The target is Fe2+ transport system protein A from Bacillota, a small protein involved in bacterial iron uptake. Its binding site spans several strands and their neighbouring loops, with helices at the margin, and mixes nonpolar side chains with charged ones.

The target sequence is: MINLNNISVGKFVKVNELSASGMLRERMLALGLTRGAKIEVIRKGPSGDPTVYNIRGAMIALRNEEASLISVDE

The starting design, an 89-residue minibinder, is: MNSRELAEILNAVPGFDVELDVDPKDDFDILAVDGNGRRIPIVVYSDGSVEVFAAKHQDEVAEAAAELTAEEWAANPDKLVELVRFALQ

Folding the sequences together gives this model.
């Protein structure tokens, strides 16, 4: 089990759980970051932040601090 | 030109819905653009340049990261709008 921000470009993972709370958690759930959701890591920014993900078919940019709150299974 | 101005321009386009996501400690801002049943991000860097990411298409690779300098998109905002429209295909 590993945090999403540590997954390399081109890999596929599945959401395990969210450690985010409050409004951030609600936003993540609204984005489709529910248990079992498939995520593809698409591209990292030049400085390594933000990272673009394909989450259930939607292209979403997340900051590393946000992605670190998402536990995934390889 | 800045991320707020870009968001205003894009939100004025019929069918687009744009959310601006700013964190003052970062040297970039994020726009989430919804349209045509798809969602893509735009990253706006501190020098005013923008990076537009294409939505993934079924059997065609339409994935592209296109970059525009602040000068390029300020000179022709309609080109930026069409780039975003293409990216939402």
């Amino acid at each position: 089990m590993i945090n999403l921000n540590n997954i390399s470009v081109g890999k596929f993972v599945k959401v395990n759980e969210l450690s985010a709370s409050g409004m951030l958690r609600e936003r993540m759930l609204a984005l489709g970051l529910t248990r079992g959701a498939k995520i593809e890591v698409i591209r990292k920014g030049p400085s390594g932040d933000p990272t673009v993900y394909n989450i259930r078919g939607a292209m979403i940019a997340l900051r590393n601090e946000e992605a670190s709150l998402i536990s995934v299974d390889e | 030109m800045n991320s707020r101005e870009l968001a205003e321009i894009l939100n004025a386009v019929p069918g687009f819905d744009v959310e601006l996501d700013v964190d003052p400690k970062d040297d970039f801002d994020i726009l989430a653009v919804d349209g045509n049943g798809r969602r893509i991000p735009i990253v706006v860097y501190s020098d005013g340049s923008v990076e537009v990411f294409a939505a993934k298409h079924q059997d065609e690779v339409a994935e592209a990261a296109a970059e525009l300098t602040a000068e390029e998109w300020a000179a022709n905002p309609d080109k930026l709008v069409e780039l975003v429209r293409f990216a939402l295909q």

All structures and binding outcomes here are computed predictions, with no experiment behind them. Each variant is made from, and compared with, the best design so far, called the baseline.

Problem: What happens on changing binder aspartate 21 to arginine in strand 1, and glutamate 63 to arginine in helix 2?

Solution: The variant ranks lower. Binder Asp21 forms a salt bridge with target Arg63. Its replacement pairs with target Glu66 and hydrogen-bonds to the Ala61 backbone, but brings positive charge near Arg27 and Arg63, which may outweigh those gains. The helix mutation also removes a light contact with target Ile42.

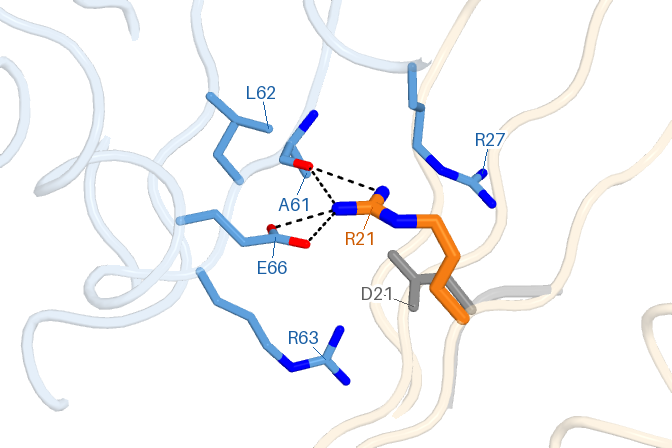
Aspartate 21 to arginine, with the old side chain gray, the new one orange, and target Arg27, Ala61, Leu62, Arg63 and Glu66 blue. In every panel, a dashed line is a polar contact in that particular model; the text follows the consensus of the predictions, so the two can differ.

Problem: How does binder arginine 39 to isoleucine, in strand 3, fare?

Solution: It is predicted to weaken binding. Arg39 lies against target Ala58 and Ile60 and makes a backbone hydrogen bond with Met59. Isoleucine merely grazes Met59, and binder Pro41 loses target Val52. The long side chain probably helps hold the two backbones together.

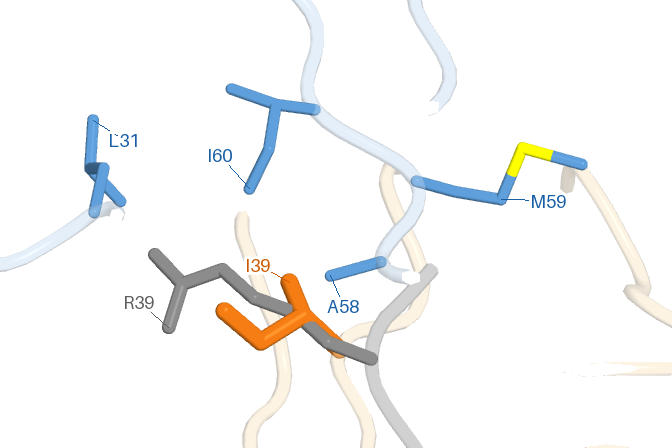
Arginine 39 to isoleucine, beside target Leu31, Ala58, Met59 and Ile60.

Problem: What about binder isoleucine 30 to leucine in strand 2, with alanine 54 to isoleucine in a loop?

Solution: This is a far poorer predicted binder. Leu30 still meets target Pro50, Ala61 and Arg63, but position 54 loses its slight contact with target Met59. The binder settles differently, and its Arg39 backbone bond disappears. Altered branching or added bulk could be responsible.

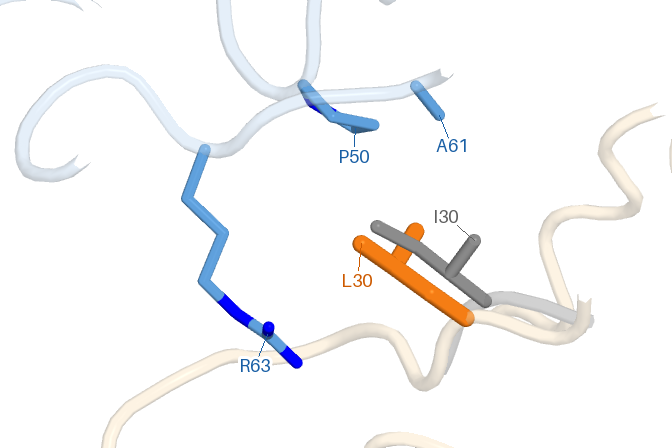
Isoleucine 30 to leucine, with target Pro50, Ala61 and Arg63.

Problem: What follows from binder phenylalanine 86 to leucine, in helix 4?

Solution: The ranking is essentially unchanged, and the baseline stays. Neither side chain makes lasting contact with the target, so the interface appears indifferent to this swap.

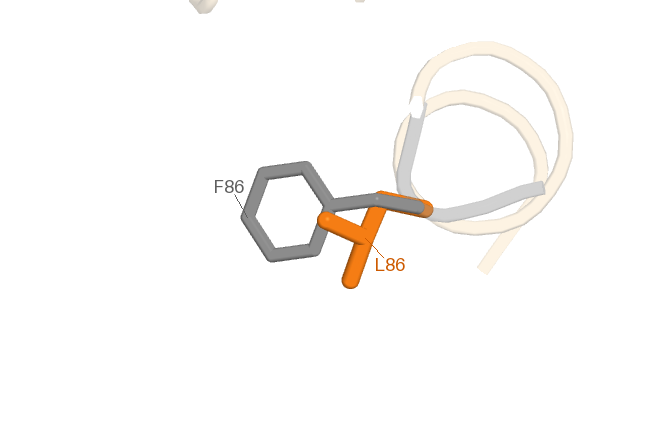
Phenylalanine 86 to leucine, with no target residue near enough to draw.

Problem: Suppose we change binder phenylalanine 28 to tyrosine in strand 2, and phenylalanine 53 to tyrosine in strand 4?

Solution: The pair is expected to reduce affinity greatly. Ring 28 still contacts target Asp49, Pro50 and Arg63, adding a hydrogen bond to Asp49, while ring 53 keeps target Arg43 and Val52. Yet the binder moves, perhaps to accommodate one or both hydroxyls. An extra hydrogen bond need not improve an interface.

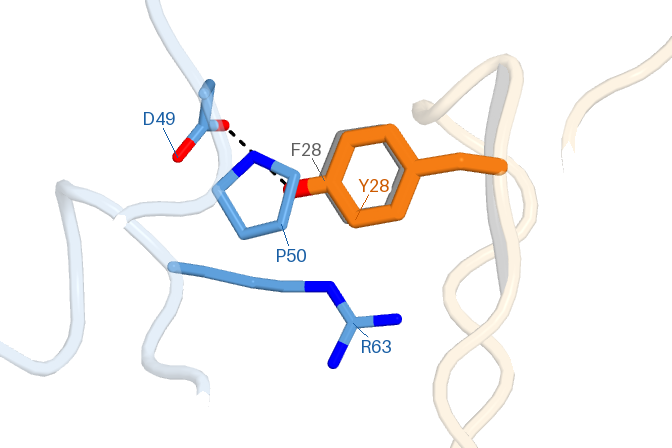
Phenylalanine 28 to tyrosine, with target Asp49, Pro50 and Arg63.

Problem: How do binder valine 22 to glutamine, in a loop, and proline 41 to methionine, in strand 3, perform together?

Solution: They rank far lower. Position 22 only brushes target Arg63 either way. Pro41 sits against target Val52, Met59 and Ala61, whereas methionine contacts Ile60 and Ala61. Binder Arg39 loses its backbone bond and its contact with target Ile60, suggesting that the longer side chain crowds the strand pairing.

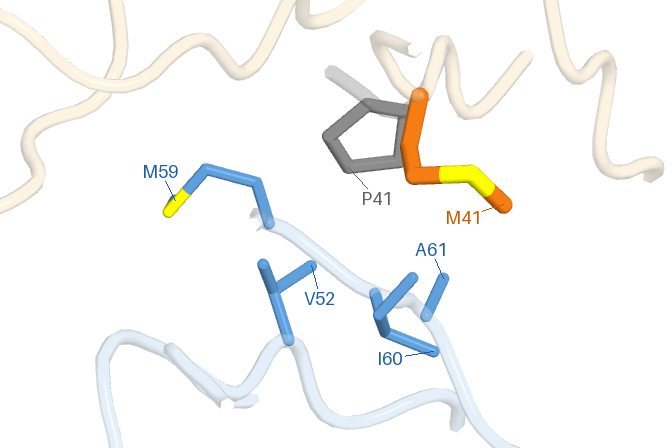
Proline 41 to methionine, among target Val52, Met59, Ile60 and Ala61.

Problem: What comes of binder lysine 25 to histidine in a loop, plus valine 43 to proline in strand 3?

Solution: Predicted binding weakens sharply, and the binder cannot be placed reliably. In the baseline, Lys25 pairs with target Glu65 and Val43 touches target Pro50. Histidine is mostly neutral and proline often distorts strands, so either could contribute.

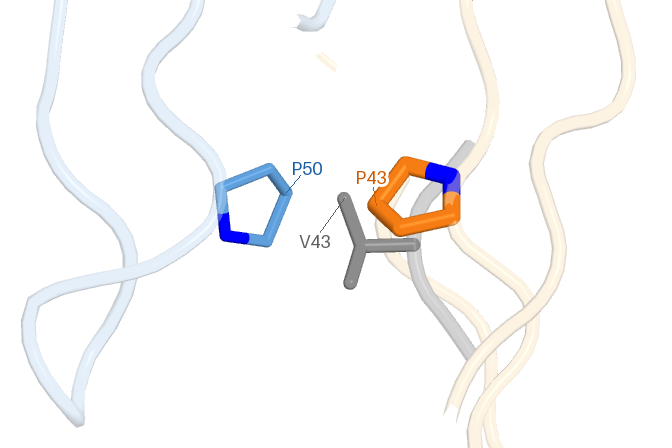
Valine 43 to proline, next to target Pro50.

Problem: What is the effect of binder alanine 66 to arginine, in helix 2?

Solution: It is predicted to strengthen binding, and becomes the baseline. Ala66 has no persistent target contact. The new arginine lies near target Arg43, and binder Arg39 now lies near target Arg27. Both are like-charge approaches, so the contacts do not explain the gain.

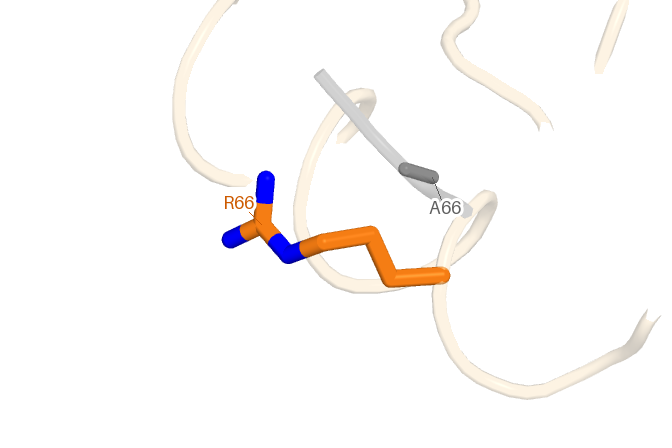
Alanine 66 to arginine, with no target residue close enough to show.

Problem: With Arg66 carried forward, how does binder isoleucine 40 to asparagine, in strand 3, fare?

Solution: It ranks far lower. Both residues only skim target Met59, and binder Arg39 leaves the vicinity of target Arg27, which hardly explains the drop. Polar asparagine may support the binder's own strand less well.

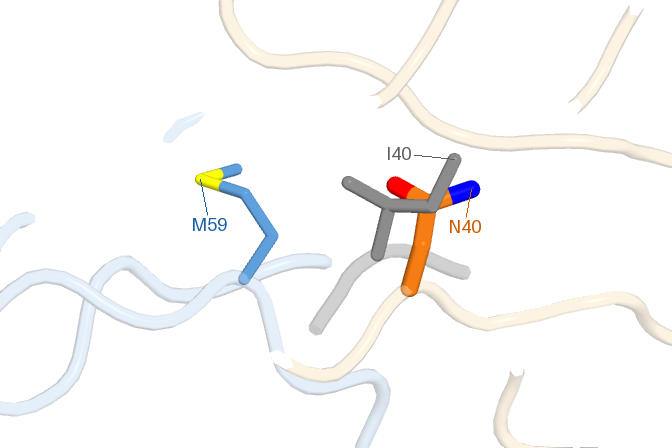
Isoleucine 40 to asparagine, near target Met59.

Problem: What if we change binder proline 41 to alanine and phenylalanine 53 to alanine, in strands 3 and 4?

Solution: We get a much poorer predicted binder, with no dependable bound arrangement. The original residues together cover target Arg43, Val52, Met59 and Ala61. Shrinking both plausibly removes too much packing, though this variant cannot apportion the loss.

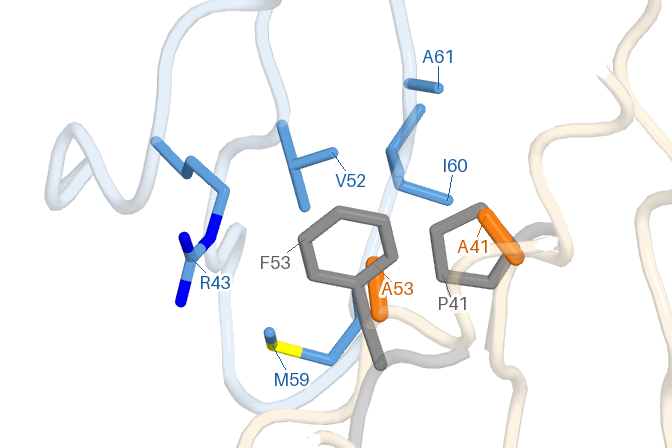
Proline 41 to alanine and phenylalanine 53 to alanine, overlaid on the earlier pose, with target Arg43, Val52, Met59, Ile60 and Ala61.

Problem: And binder phenylalanine 28 to arginine in strand 2, with alanine 55 to threonine in a loop?

Solution: Expected affinity falls steeply, and the placement becomes uncertain. Phe28 rests against target Asp49, Pro50 and Arg63, while Ala55 only grazes target Met59. Trading the ring for a positive charge beside Arg63 is a likely, though unisolated, cause.

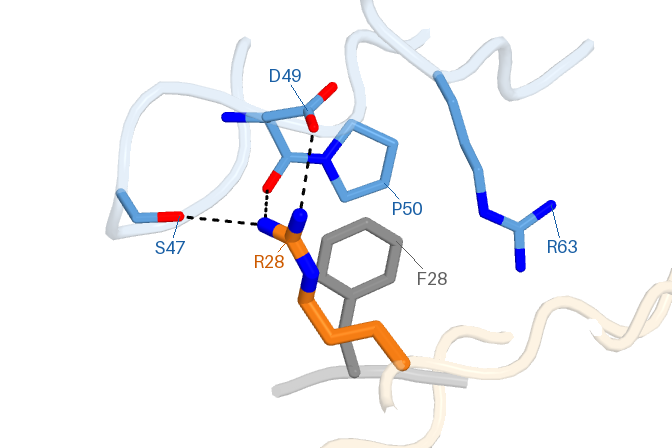
Phenylalanine 28 to arginine, with target Ser47, Asp49, Pro50 and Arg63.

Problem: Where do binder aspartate 26 to glycine, in a loop, and glutamate 51 to leucine, in strand 4, leave us?

Solution: The variant ranks far lower and yields no trustworthy complex. Asp26 forms a salt bridge with target Arg63, despite nearby Asp49, and Glu51 lightly touches target Arg43. Removing both acids probably spoils the charge match, and glycine may also loosen the loop.

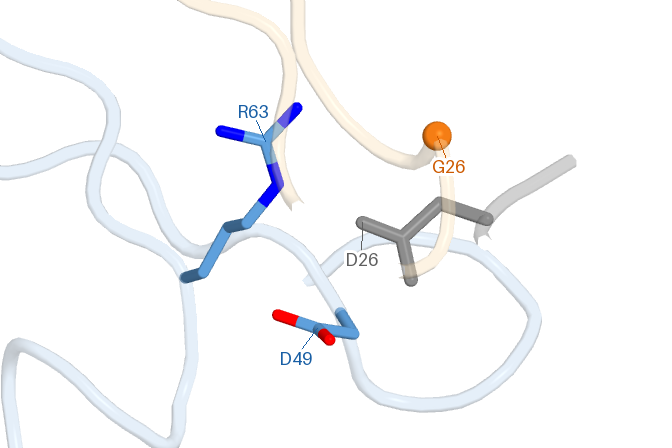
Aspartate 26 to glycine, overlaid on the earlier pose, with target Asp49 and Arg63.

Problem: What does binder glutamate 19 to aspartate, in strand 1, do?

Solution: Predicted binding stays about level, and the mutation is not kept. The shorter acid loses the salt bridge to target Arg27, while binder Arg39 no longer sits near that arginine. The bridge may matter little, or the two effects may cancel.

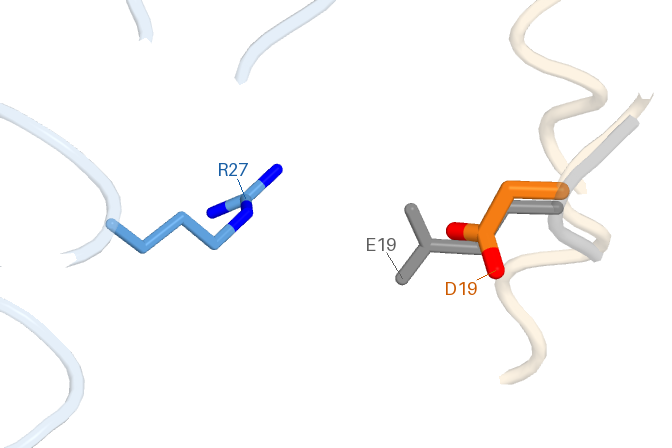
Glutamate 19 to aspartate, with target Arg27.

Problem: How about binder aspartate 23 to serine in a loop, with proline 41 to alanine in strand 3?

Solution: The pair is expected to enhance affinity, and both mutations join the baseline. Serine has less contact with target Arg63 but removes a negative charge near target Glu65. Ala41 keeps only Met59 of proline's target partners, while binder Glu51, Phe53 and Ala55 gain packing against target Arg43, Met59 and Gly57, respectively. Reduced repulsion or closer seating could explain the gain. The earlier double alanine result now points more toward the loss of Phe53.

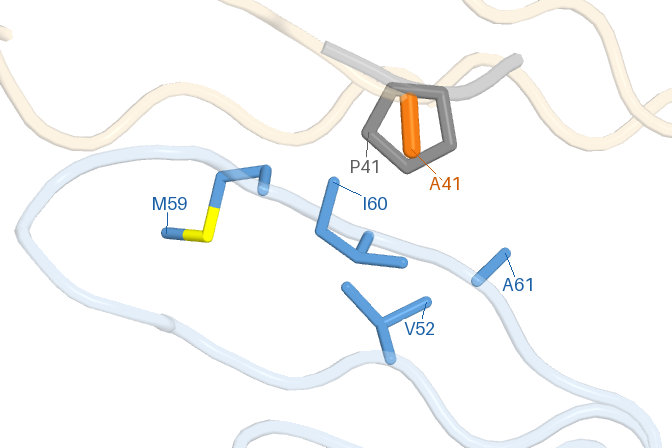
Proline 41 to alanine, among target Val52, Met59, Ile60 and Ala61.

Problem: From this baseline, what happens with binder serine 23 to tyrosine in the loop and isoleucine 30 to tyrosine in strand 2?

Solution: Binding is predicted to weaken greatly, with no well-defined complex. Ser23 just reaches target Arg63, and Ile30 fits against target Pro50 and Ala61. There may be no room for a large ring, particularly at position 30.

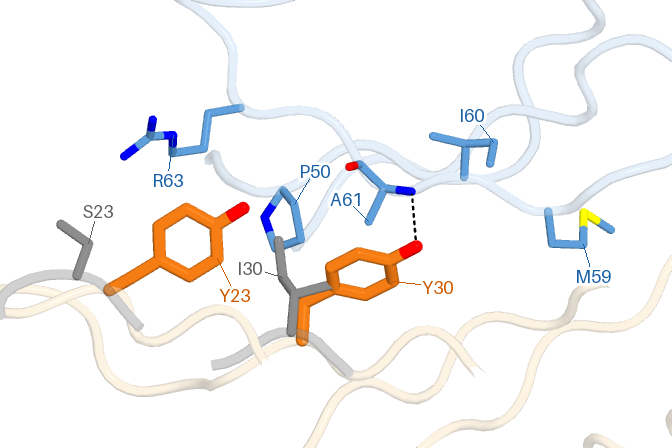
Isoleucine 30 to tyrosine and serine 23 to tyrosine, with target Pro50, Met59, Ile60, Ala61 and Arg63.

Problem: What about binder phenylalanine 28 to isoleucine in strand 2, with alanine 54 to tyrosine in a loop?

Solution: This ranks far lower, and its position on the target is unresolved. Isoleucine may not reproduce the ring's broad contact with target Asp49, Pro50 and Arg63. Alternatively, tyrosine may crowd a spot where alanine just brushes target Met59.

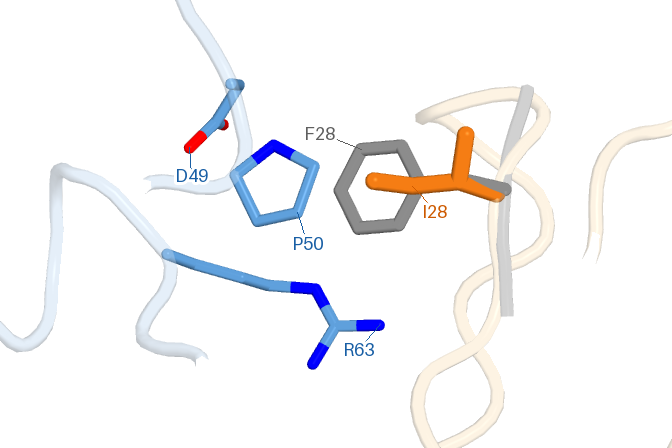
Phenylalanine 28 to isoleucine, overlaid on the earlier pose, with target Asp49, Pro50 and Arg63.

Problem: How do binder tyrosine 45 to histidine and phenylalanine 53 to tyrosine, in strands 3 and 4, fare?

Solution: They make a far poorer predicted binder, whose contacts cannot be read reliably. Tyr45 leans on target Pro46, and Phe53 on target Arg43, Val52 and Met59. Both variants containing Tyr53 fall sharply, hinting that its hydroxyl is unwelcome, but neither isolates it.

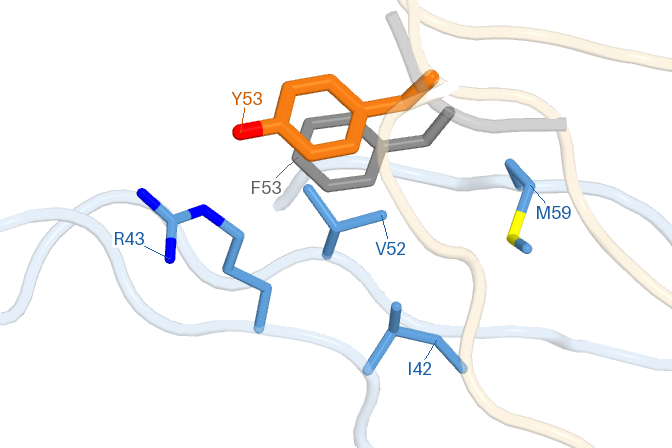
Phenylalanine 53 to tyrosine, overlaid on the earlier pose, with target Ile42, Arg43, Val52 and Met59.

Problem: What results from binder valine 22 to threonine in a loop, and glutamine 58 to asparagine in helix 2?

Solution: The variant ranks lower. Position 22 still grazes target Arg63, while position 58 loses a faint contact with target Met59. Binder Lys25 gains a salt bridge to target Glu65, and binder Ala62 meets target Ile42, so the contacts give no clear reason for the decline.

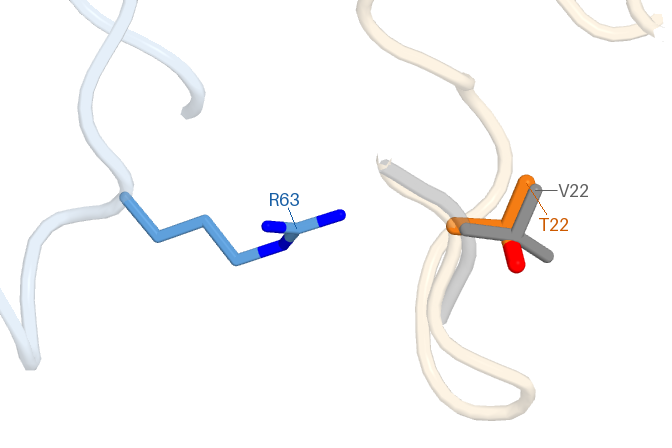
Valine 22 to threonine, near target Arg63.

The best design carries aspartate 23 to serine, proline 41 to alanine and alanine 66 to arginine. It ranks far higher than the start, and its interface is predicted with confidence.

Its sequence is: MNSRELAEILNAVPGFDVELDVSPKDDFDILAVDGNGRRIAIVVYSDGSVEVFAAKHQDEVAEAARELTAEEWAANPDKLVELVRFALQ

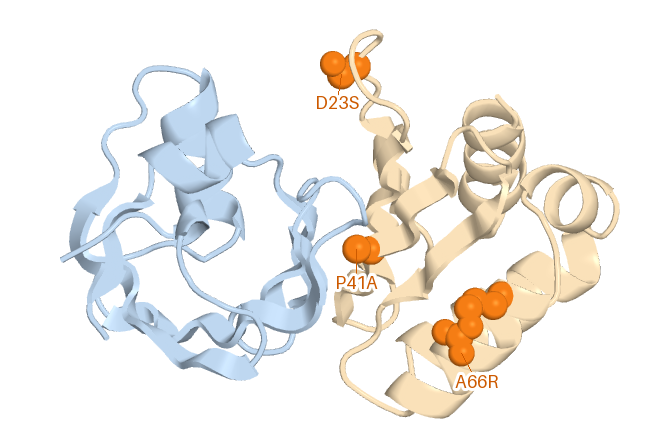
The final complex, with the target pale blue, the binder pale orange and side chains that differ from the start as orange spheres.

What, then, does this target want? The predictions favor a closely fitted, largely nonpolar sheet face. Binder Phe28, Ile30 and Val43 gather around target Pro50, binder Tyr45 meets target Pro46, and binder Phe53 covers target Arg43, Val52 and Met59. Plain phenyl rings appear preferred at binder positions 28 and 53, and isoleucine at 30, although that evidence comes from paired mutations. Along binder strand 3, the predictions favor a long arginine at 39, with its backbone bonded to target Met59, and isoleucine over asparagine at 40. Small alanine at 41 is favored together with neutral serine at 23.

Around this core, the favored design keeps binder Asp21 and Asp26 facing target Arg63, and binder Glu51 facing target Arg43. Binder Arg66 helps for reasons the contacts leave open. The predictions argue against positive charge beside target Arg63, removal of the acids that meet these two arginines, proline at binder position 43, and extra bulk at binder positions 30, 41 and 54.